The starting design is an antibody Fv against a carrier domain-containing protein from Pseudovibrio. Every structure and outcome here is a computed view of the interface, not a laboratory measurement.

Target sequence: MTYSQAIRSFICDELTTDVSADEIPEDYDLLASGVLDSLALVRLIAWLGETFSLPINEMDLAPEDFLSVKAIDDFILKHEQKAVA

Starting design: VH: DVQLQESGPSLVKPSQTLSLTCSVTGDYISFDMWSWIRKFPGNRLEYMGYVLWDGFTSYNPSLKSRISITRDTSKNQYYLDLNSVTTEDTATYYCANETYGYWGQGTLVTVSA VL: DIVLTQSPATLSVTPGNSVSLSCRASQSVGSSLHWYQQKSHESPRLLIKFASNLVSGIPSRFSGSGSGTDFTLSINSVETEDFGMYFCQQIRSDPFTFGGGTKLEIK

Here is the predicted structure of the unmutated complex.
């Protein structure tokens, strides 16, 4: 199961008002387009950590991990499967 | 774990510059945001501003002409400068990464002649 | 600036009873609202992120709800260590702002 809808909703509801959730292609570059500025990235990463119980404060993260809805979904799937609950 | 510690003067005279240092130790945090927040007598909290991982800063408009927040990543330190202080700037000053709930212990600064 | 109005200003409760604290925003903040506890001479302690996400290590008797302009922090079966100040903070738009706080005290 992908988390793309939850990701789109968070971006559109909490980070920007410029785009609708239905209009973000999963491979659309969120950084280059300006949808994710520096503050938005900080807020997105914080939300991911709390929502999906990921130990992001112990990870060495790069902006490339969050370039698109697909990249974010891949990131969640990769790290939730390895997390010890 | 990450620990934050404020340091600097506890007494500053009116019209001087208040300068504080936040020293950060412990784990590295990617995409960090470091904030200065103050608590006035009477329990009112004011968000003063922040500096982000890429150097972007944002300041409370009420302080914009007087405030500067800077960082030295080689020392893992963050600095607050507040110019032209008055007695109204008497408060407990905190540095924080509130995204992850890390706060310094706070330092009381009194502005008095 | 977005004004956050917390009520009541003071809430007296007997340990074991449950309480709810209110935070109302002057305009919508979506879910971009955090809750803090601050005891005397201590730093603020983050309890709830994004209106309803309980921070790791915070007791499950704490919960948050609401979105838009009306938010609630609930404490089921208040314990003696829960007494202190509670603040809401919006992070929707600069400058970020705090509510005036609610003091939770023993009845």
């Amino acid at each position: 199961m992908t988390y793309s809808q939850a990701i789109r909703s968070f971006i559109c509801d909490e980070l920007t008002t410029d785009v609708s959730a239905d209009e973000i292609p999963e491979d659309y570059d969120l950084l280059a387009s300006g949808v994710l500025d520096s503050l938005a990235l900080v807020r997105l990463i914080a939300w991911l950590g709390e929502t999906f119980s990921l130990p992001i404060n112990e990870m060495d993260l790069a902006p490339e991990d969050f370039l698109s809805v697909k990249a974010i979904d891949d990131f969640i799937l990769k790290h939730e499967q390895k997390a010890v609950a | 774990d990450v620990q934050l510690q404020e340091s600097g003067p506890s007494l500053v005279k009116p019209s001087q510059t208040l300068s504080l240092t936040c020293s950060v130790t412990g784990d590295y945090i990617s995409f960090d945001m470091w904030s200065w927040i103050r608590k006035f007598p009477g329990n009112r909290l004011e968000y003063m501003g922040y500096v982000l991982w890429d150097g972007f800063t944002s300041y409370n408009p009420s302080l914009k002409s007087r405030i500067s927040i800077t960082r030295d990543t080689s020392k893992n330190q963050y600095y607050l400068d507040l110019n032209s202080v008055t007695t109204e700037d008497t408060a407990t000053y905190y540095c924080a990464n509130e995204t992850y709930g890390y706060w310094g212990q706070g330092t009381l600064v009194t502005v008095s002649a | 600036d977005i004004v956050l109005t917390q009520s009541p200003a003071t809430l007296s409760v007997t340990p074991g009873n449950s309480v709810s604290l209110s935070c109302r925003a002057s305009q919508s903040v979506g879910s971009s609202l955090h809750w803090y506890q601050q005891k005397s001479h201590e730093s603020p302690r983050l309890l709830i992120k994004f209106a309803s996400n309980l921070v790791s290590g915070i007791p499950s008797r704490f919960s948050g709800s609401g979105s838009g302009t009306d938010f609630t922090l609930s404490i089921n079966s208040v314990e003696t260590e829960d007494f202190g100040m509670y603040f809401c903070q919006q992070i929707r738009s600069d400058p970020f702002t705090f509510g005036g706080g609610t003091k939770l005290e023993i009845k």

H: and L: mark the binder's heavy and light chains, each numbered sequentially; target residues have no prefix. H:Phe31 lies against Leu41, Ile45, Leu61, Ala62 and Pro63, while H:Tyr50, H:Leu52 and L:Phe96 gather around Leu39. H:Thr99 meets Ala46, and L:Phe50 rests on Phe10 and Trp47. Among the polar contacts, H:Asp54 hydrogen-bonds to Ser38, and the light chain engages Glu14, Arg43 and Glu50. Each design is compared with the reference, the best design so far.

## Design 1

Problem: What does changing L:Ile91 to Asp do?

Solution: Computed binding goes up, and this design becomes the reference. Both residues hydrogen-bond to Arg43 through their backbone, so no new contact explains the gain. A negative side chain plausibly suits the positive arginine better than a hydrocarbon does.

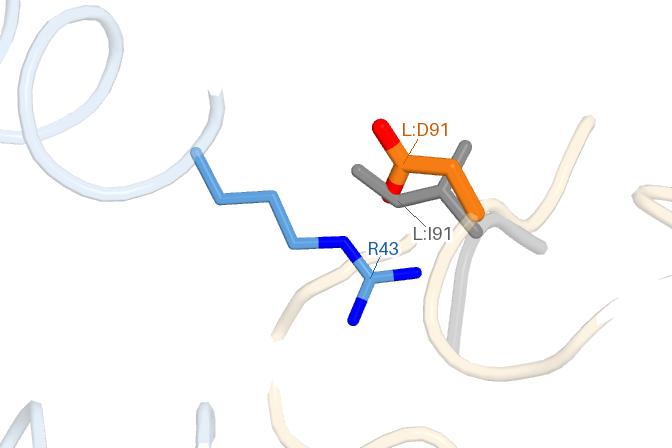
L:Ile91 to Asp beside Arg43, with the old side chain gray, the new one orange and target residues blue. Only one of the repeated predictions is pictured each time, with dashes for its possible hydrogen bonds; the description keeps to bonds found in a majority of the models.

## Design 2

Problem: What follows from H:Ser30 to Ile, H:Phe31 to Leu, H:Tyr100 to Phe and L:Arg92 to Leu?

Solution: Predicted binding is weaker, so the reference stays. H:Ile30 loses serine's hydrogen bond to the Leu61 backbone, H:Leu31 no longer reaches Leu41, and L:Leu92 gives up hydrogen bonds to Glu14 and Arg43. H:Phe100 still meets Ile56. New packing elsewhere, on Ile56 and Pro63, apparently fails to compensate, though no single replacement can be blamed.

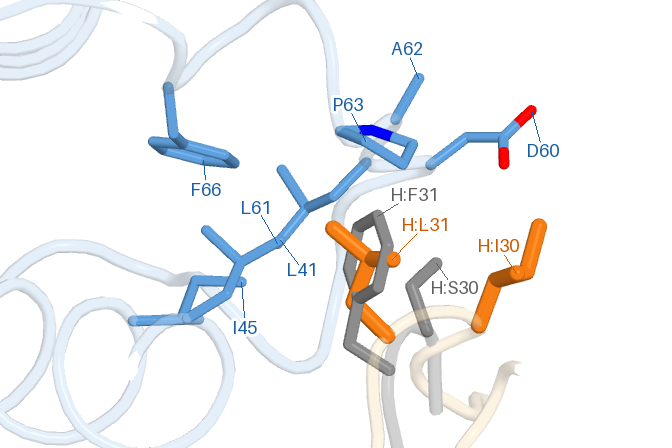
H:Phe31 to Leu and H:Ser30 to Ile, near Leu41, Ile45, Leu61 and Pro63.

## Design 3

Problem: How does L:Phe50 to Trp fare?

Solution: Computed binding is about the same, and Phe stays. The larger ring keeps Trp47 and trades Ala46 for Phe10, Glu14 and Arg43. Meanwhile L:Ser31 loses a hydrogen bond to Glu14, so gains and losses may cancel.

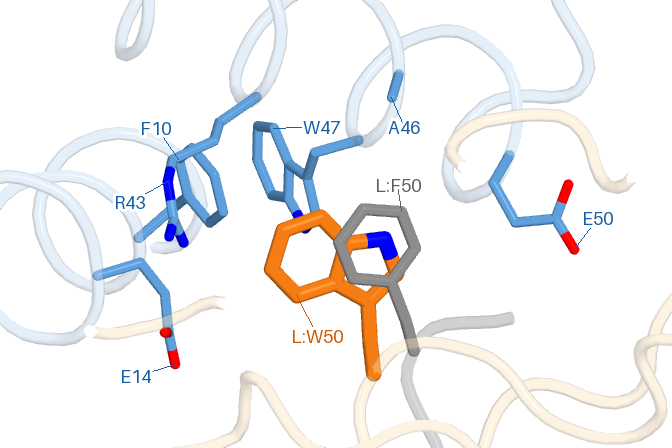
L:Phe50 to Trp among Phe10, Glu14, Arg43, Ala46 and Trp47.

## Design 4

Problem: What happens with H:Tyr50 to Glu, L:Ser31 to Glu, L:Arg92 to Asn and L:Phe96 to Val?

Solution: Computed binding goes down sharply, and the set is dropped. The complex cannot be modelled reliably, leaving only the old contacts as clues. Removing both aromatic rings from Leu39 may cost packing, and adding an acid beside Glu14 while removing a base may cause repulsion.

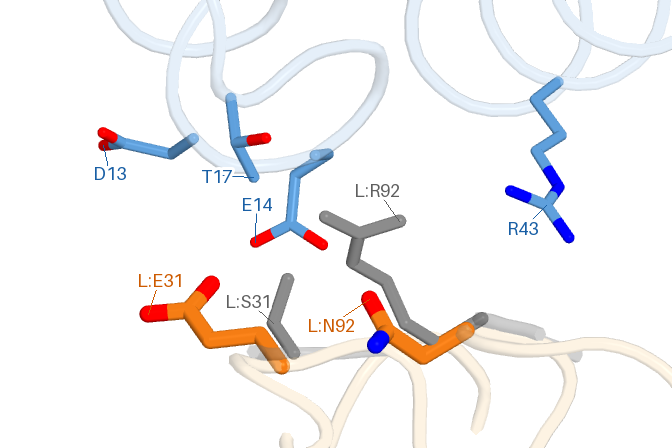
L:Arg92 to Asn and L:Ser31 to Glu, laid onto the reference's pose near Asp13, Glu14 and Arg43.

## Design 5

Problem: What is the effect of H:Tyr28 to Phe?

Solution: Predicted binding hardly moves, and Tyr remains. Either ring only grazes Asn57, with Phe also brushing Asp60, so the hydroxyl seems dispensable. L:Ser31 loses a hydrogen bond to Glu14 without evident cost.

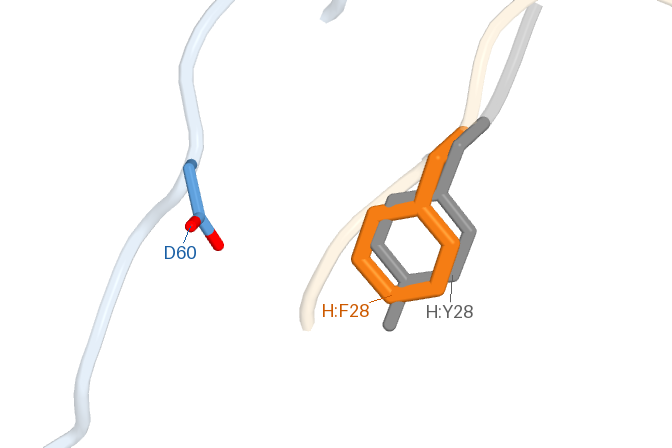
H:Tyr28 to Phe near Asp60.

## Design 6

Problem: What comes of H:Thr99 to Leu?

Solution: The replacement is predicted to improve binding and joins L:Asp91 in the reference. Leu sits against Ala46 as Thr did, and its larger, nonpolar side chain probably suits that methyl group better. Other shifts may contribute: H:Tyr100 reaches Ala46, H:Ile29 meets Asn57, and L:Asp91 forms a salt bridge with Arg43. In exchange, H:Ser30 loses its hydrogen bond to Leu61, and H:Trp53 eases off Ser38.

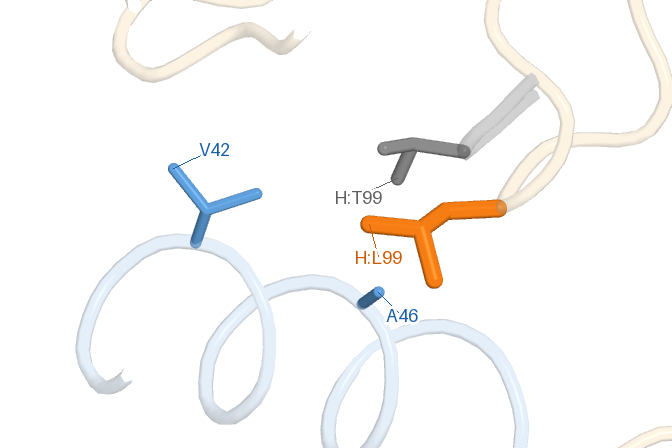
H:Thr99 to Leu beside Val42 and Ala46.

## Design 7

Problem: How does the interface respond to H:Trp53 to Arg?

Solution: Computed binding goes down, so Trp is kept. It lightly touches Ser38, Leu41 and Val42, whereas Arg finds no lasting contact. H:Ile29 also leaves Asn57, although H:Ser30 gains a hydrogen bond to the Met59 backbone. A flexible, charged chain probably covers this largely nonpolar surface poorly.

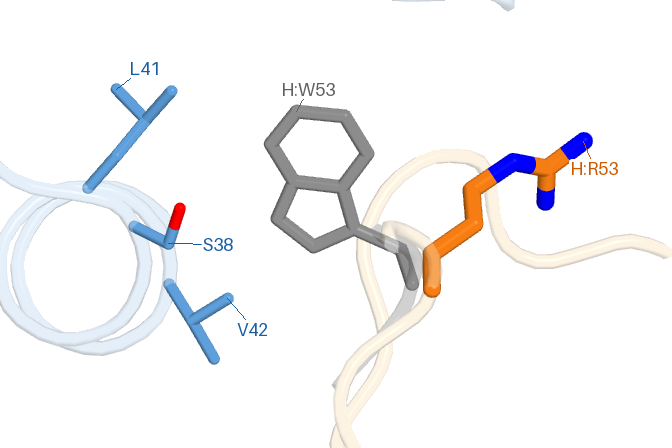
H:Trp53 to Arg near Ser38, Leu41 and Val42.

## Design 8

Problem: What results from H:Ile29 to Leu, H:Tyr50 to Phe, H:Asp54 to Asn and L:Ser31 to Gly?

Solution: Predicted binding holds level, and the reference stands. The four positions keep their respective partners: Asn57, Leu39, Ser38 and Glu14. Asn can hydrogen-bond much as Asp does, and Gly needs no side chain for a backbone bond. Elsewhere, H:Trp53 settles onto Ser38 and Val42 while L:Phe96 slips off Leu39.

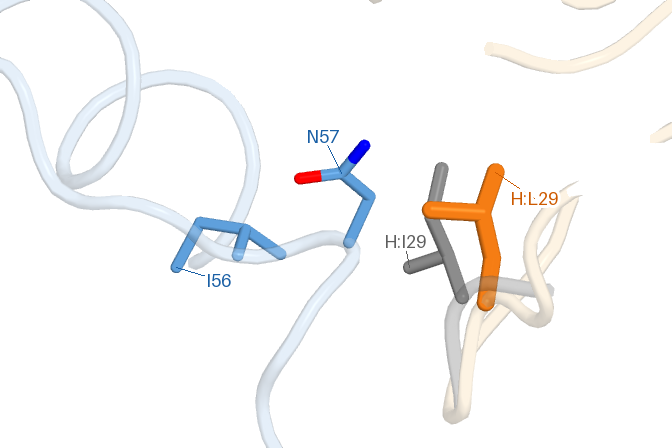
H:Ile29 to Leu beside Ile56 and Asn57.

## Design 9

Problem: What does H:Met33 to Leu do?

Solution: It leaves computed binding essentially unchanged and is not adopted. Both hydrophobic side chains merely skim Leu39 and Val42, which may be why the exchange matters little.

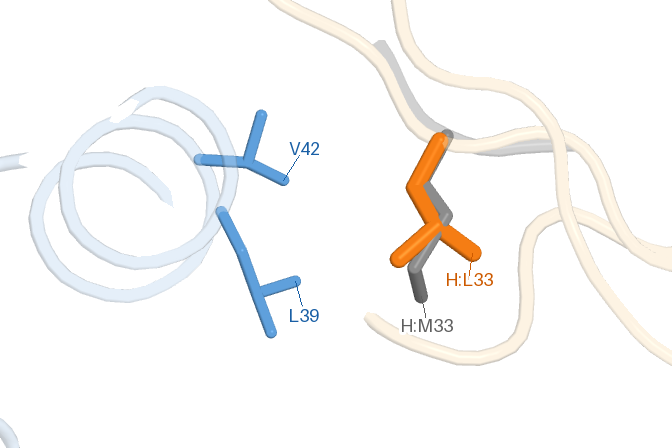
H:Met33 to Leu near Leu39 and Val42.

## Design 10

Problem: How do H:Asp54 to His, H:Leu99 to Val, L:Val29 to Tyr and L:Leu54 to Lys fare together?

Solution: They are predicted to impair binding, and none is kept. H:His54 still bonds to Ser38, H:Val99 still meets Ala46, and L:Lys54 only brushes Glu50, as Leu did. L:Tyr29 loses a faint contact with Glu14. The cost may be indirect, since H:Leu52 leaves Leu39 and H:Ile29 leaves Asn57, even as H:Trp53 gains packing.

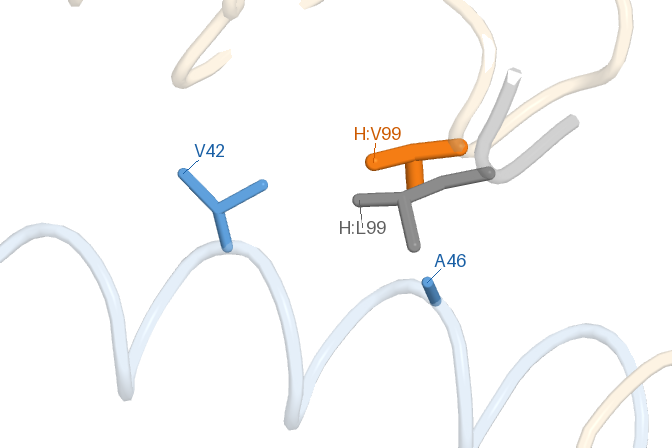
H:Leu99 to Val beside Val42 and Ala46.

## Design 11

Problem: What happens with H:Tyr28 to Ser?

Solution: Predicted binding is weaker, and Tyr stays. Beyond the slight contact with Asn57 lost here, H:Ile29 leaves Asn57 and H:Phe31 leaves Leu41 and Leu61, while H:Trp53 and H:Leu99 gain packing. Since Phe is tolerated at this position, an aromatic ring may help hold the loop in shape.

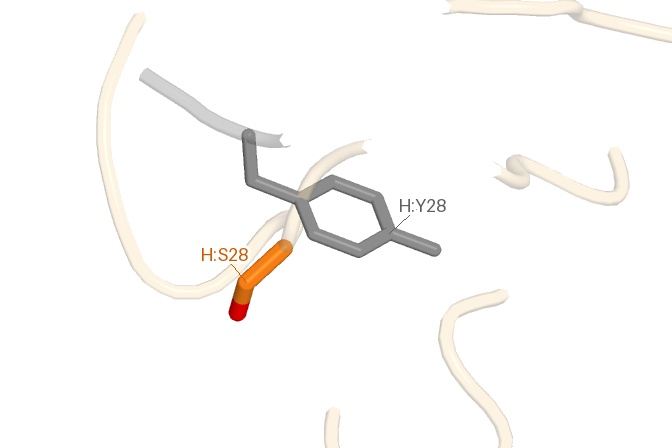
H:Tyr28 to Ser, with the old binder laid onto the new pose and no target residue close enough to draw.

## Design 12

Problem: What follows from H:Leu52 to Asp, H:Tyr102 to His, L:Ser32 to Asp and L:Asn53 to Lys?

Solution: Predicted binding is far weaker, so the reference is retained. No dependable arrangement emerges. In the reference, H:Leu52 covers Ser38 and Leu39, and L:Ser32 hydrogen-bonds to Glu14 and Arg43; the other two positions make little or no contact. Placing acids against nonpolar Leu39 and negative Glu14 is a plausible cause, though neither is tested alone.

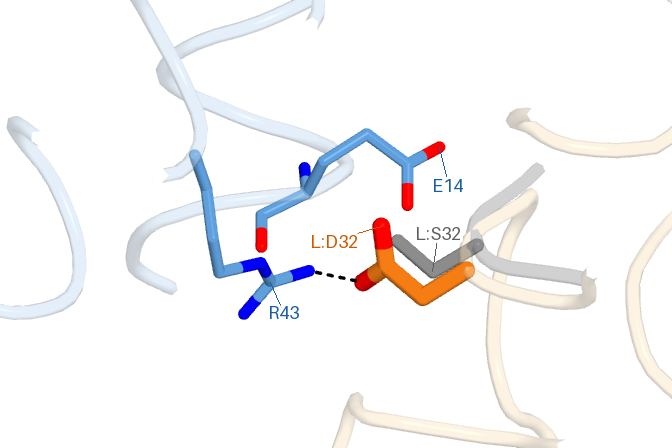
L:Ser32 to Asp with Glu14 and Arg43.

## Design 13

Problem: What is the effect of H:Asp54 to Tyr?

Solution: Computed binding goes down steeply, and Asp remains. Asp hydrogen-bonds to Ser38, but with Tyr the binder cannot be placed with confidence. Asn and His both preserve that bond in earlier designs, which suggests that tyrosine's bulk matters more than the lost charge.

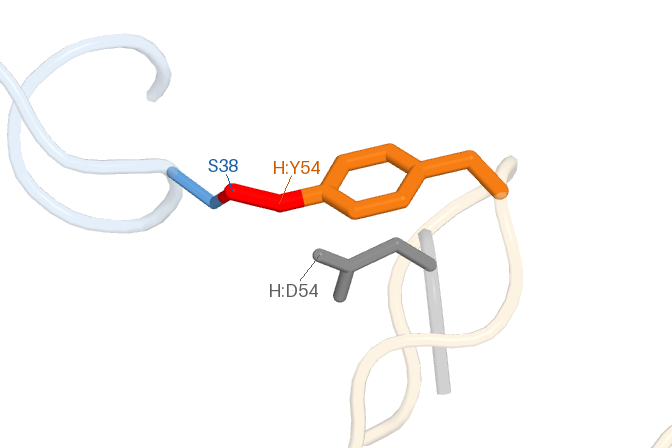
H:Asp54 to Tyr with Ser38.

## Design 14

Problem: What comes of H:Ser30 to Arg, L:Asp91 to Lys, L:Arg92 to Tyr and L:Phe96 to His?

Solution: The combination is predicted to impair binding severely and is discarded. Its contacts are too uncertain to read. L:Lys91 puts a positive charge where Asp paired with Arg43, which may cause repulsion. The other replacements could also disturb packing on Glu14 and Leu39, or crowd Met59 and Leu61.

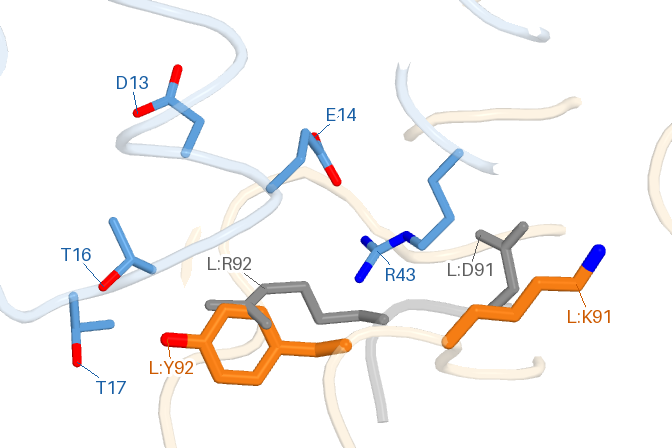
L:Arg92 to Tyr and L:Asp91 to Lys with Asp13, Glu14, Thr16 and Arg43.

## Design 15

Problem: What results from H:Asp32 to Phe, H:Trp53 to Thr, L:Phe50 to Trp and L:Leu54 to Lys?

Solution: Predicted binding is much weaker, and the reference holds. H:Thr53 loses tryptophan's light contacts, while the other three positions keep theirs. H:Phe31 comes away from Leu61 and Ala62, and H:Ile29 from Asn57. This disturbed loop may outweigh a new hydrogen bond from H:Tyr102 to Asn57 and a salt bridge from L:Arg92 to Glu14.

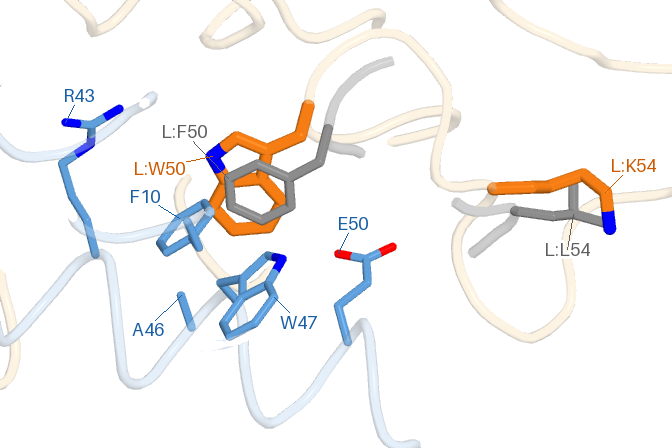
L:Phe50 to Trp and L:Leu54 to Lys near Phe10, Trp47 and Glu50.

## Design 16

Problem: How do H:Ile29 to Ser, H:Ser30 to Thr, H:Met33 to Leu and L:Gly30 to Ser fare together?

Solution: Predicted binding is stronger, and all four enter the reference. L:Ser30 hydrogen-bonds to Glu14, which Gly only grazed, and H:Leu99 now also reaches Val42. H:Ser29 gives up Asn57, while H:Thr30 and H:Leu33 touch the target only lightly. The new bond is a plausible contributor, but only H:Met33 to Leu has been tried alone, with little effect.

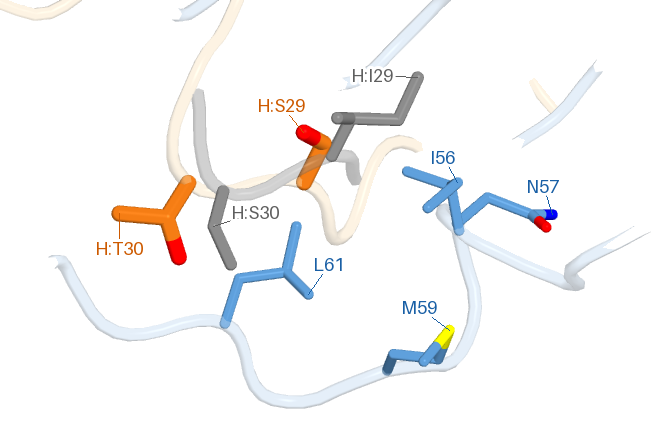
H:Ile29 to Ser and H:Ser30 to Thr near Ile56, Asn57, Met59 and Leu61.

## What the target wants

Design 16 is the best overall: VH: DVQLQESGPSLVKPSQTLSLTCSVTGDYSTFDLWSWIRKFPGNRLEYMGYVLWDGFTSYNPSLKSRISITRDTSKNQYYLDLNSVTTEDTATYYCANELYGYWGQGTLVTVSA VL: DIVLTQSPATLSVTPGNSVSLSCRASQSVSSSLHWYQQKSHESPRLLIKFASNLVSGIPSRFSGSGSGTDFTLSINSVETEDFGMYFCQQDRSDPFTFGGGTKLEIK

It carries H:Ser29, H:Thr30, H:Leu33, H:Leu99, L:Ser30 and L:Asp91. Its interface is confidently modelled, and its predicted binding is far stronger than the starting design's.

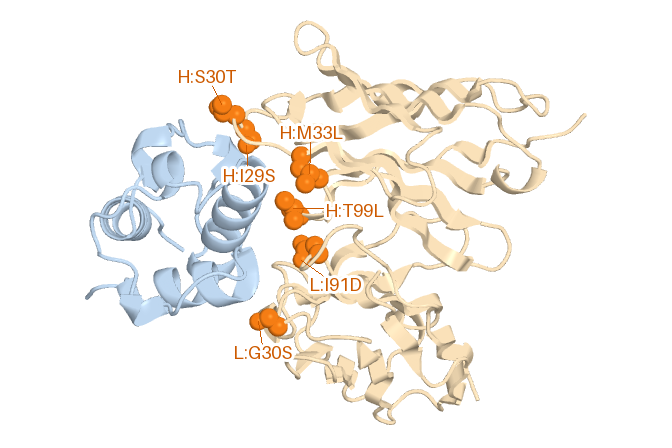
The final complex, with the target pale blue, the binder pale orange and side chains that differ from the start as orange spheres.

The predictions favor hydrophobic cover for the target's nonpolar surfaces: H:Phe31 on the patch around Ile45 and Leu61, leucine at H:99 on Val42 and Ala46, and an aromatic ring at L:50 on Phe10 and Trp47. H:Tyr50, H:Leu52 and L:Phe96 do the same for Leu39.

At polar sites they favor compact partners: serines at L:30 to L:32 around Glu14, an aspartate at L:91 opposite Arg43, and a small hydrogen-bonding residue at H:54 for Ser38. L:Arg92 adds bonds to the Asp13 and Thr16 backbones.

Single replacements argue against Tyr at H:54, Arg at H:53 and losing the ring at H:28, even though the last two positions hardly touch the target. Combined replacements suggest, less firmly, avoiding acids beside Glu14 or Leu39, a positive charge at L:91, and changes that pull H:Phe31 off its patch.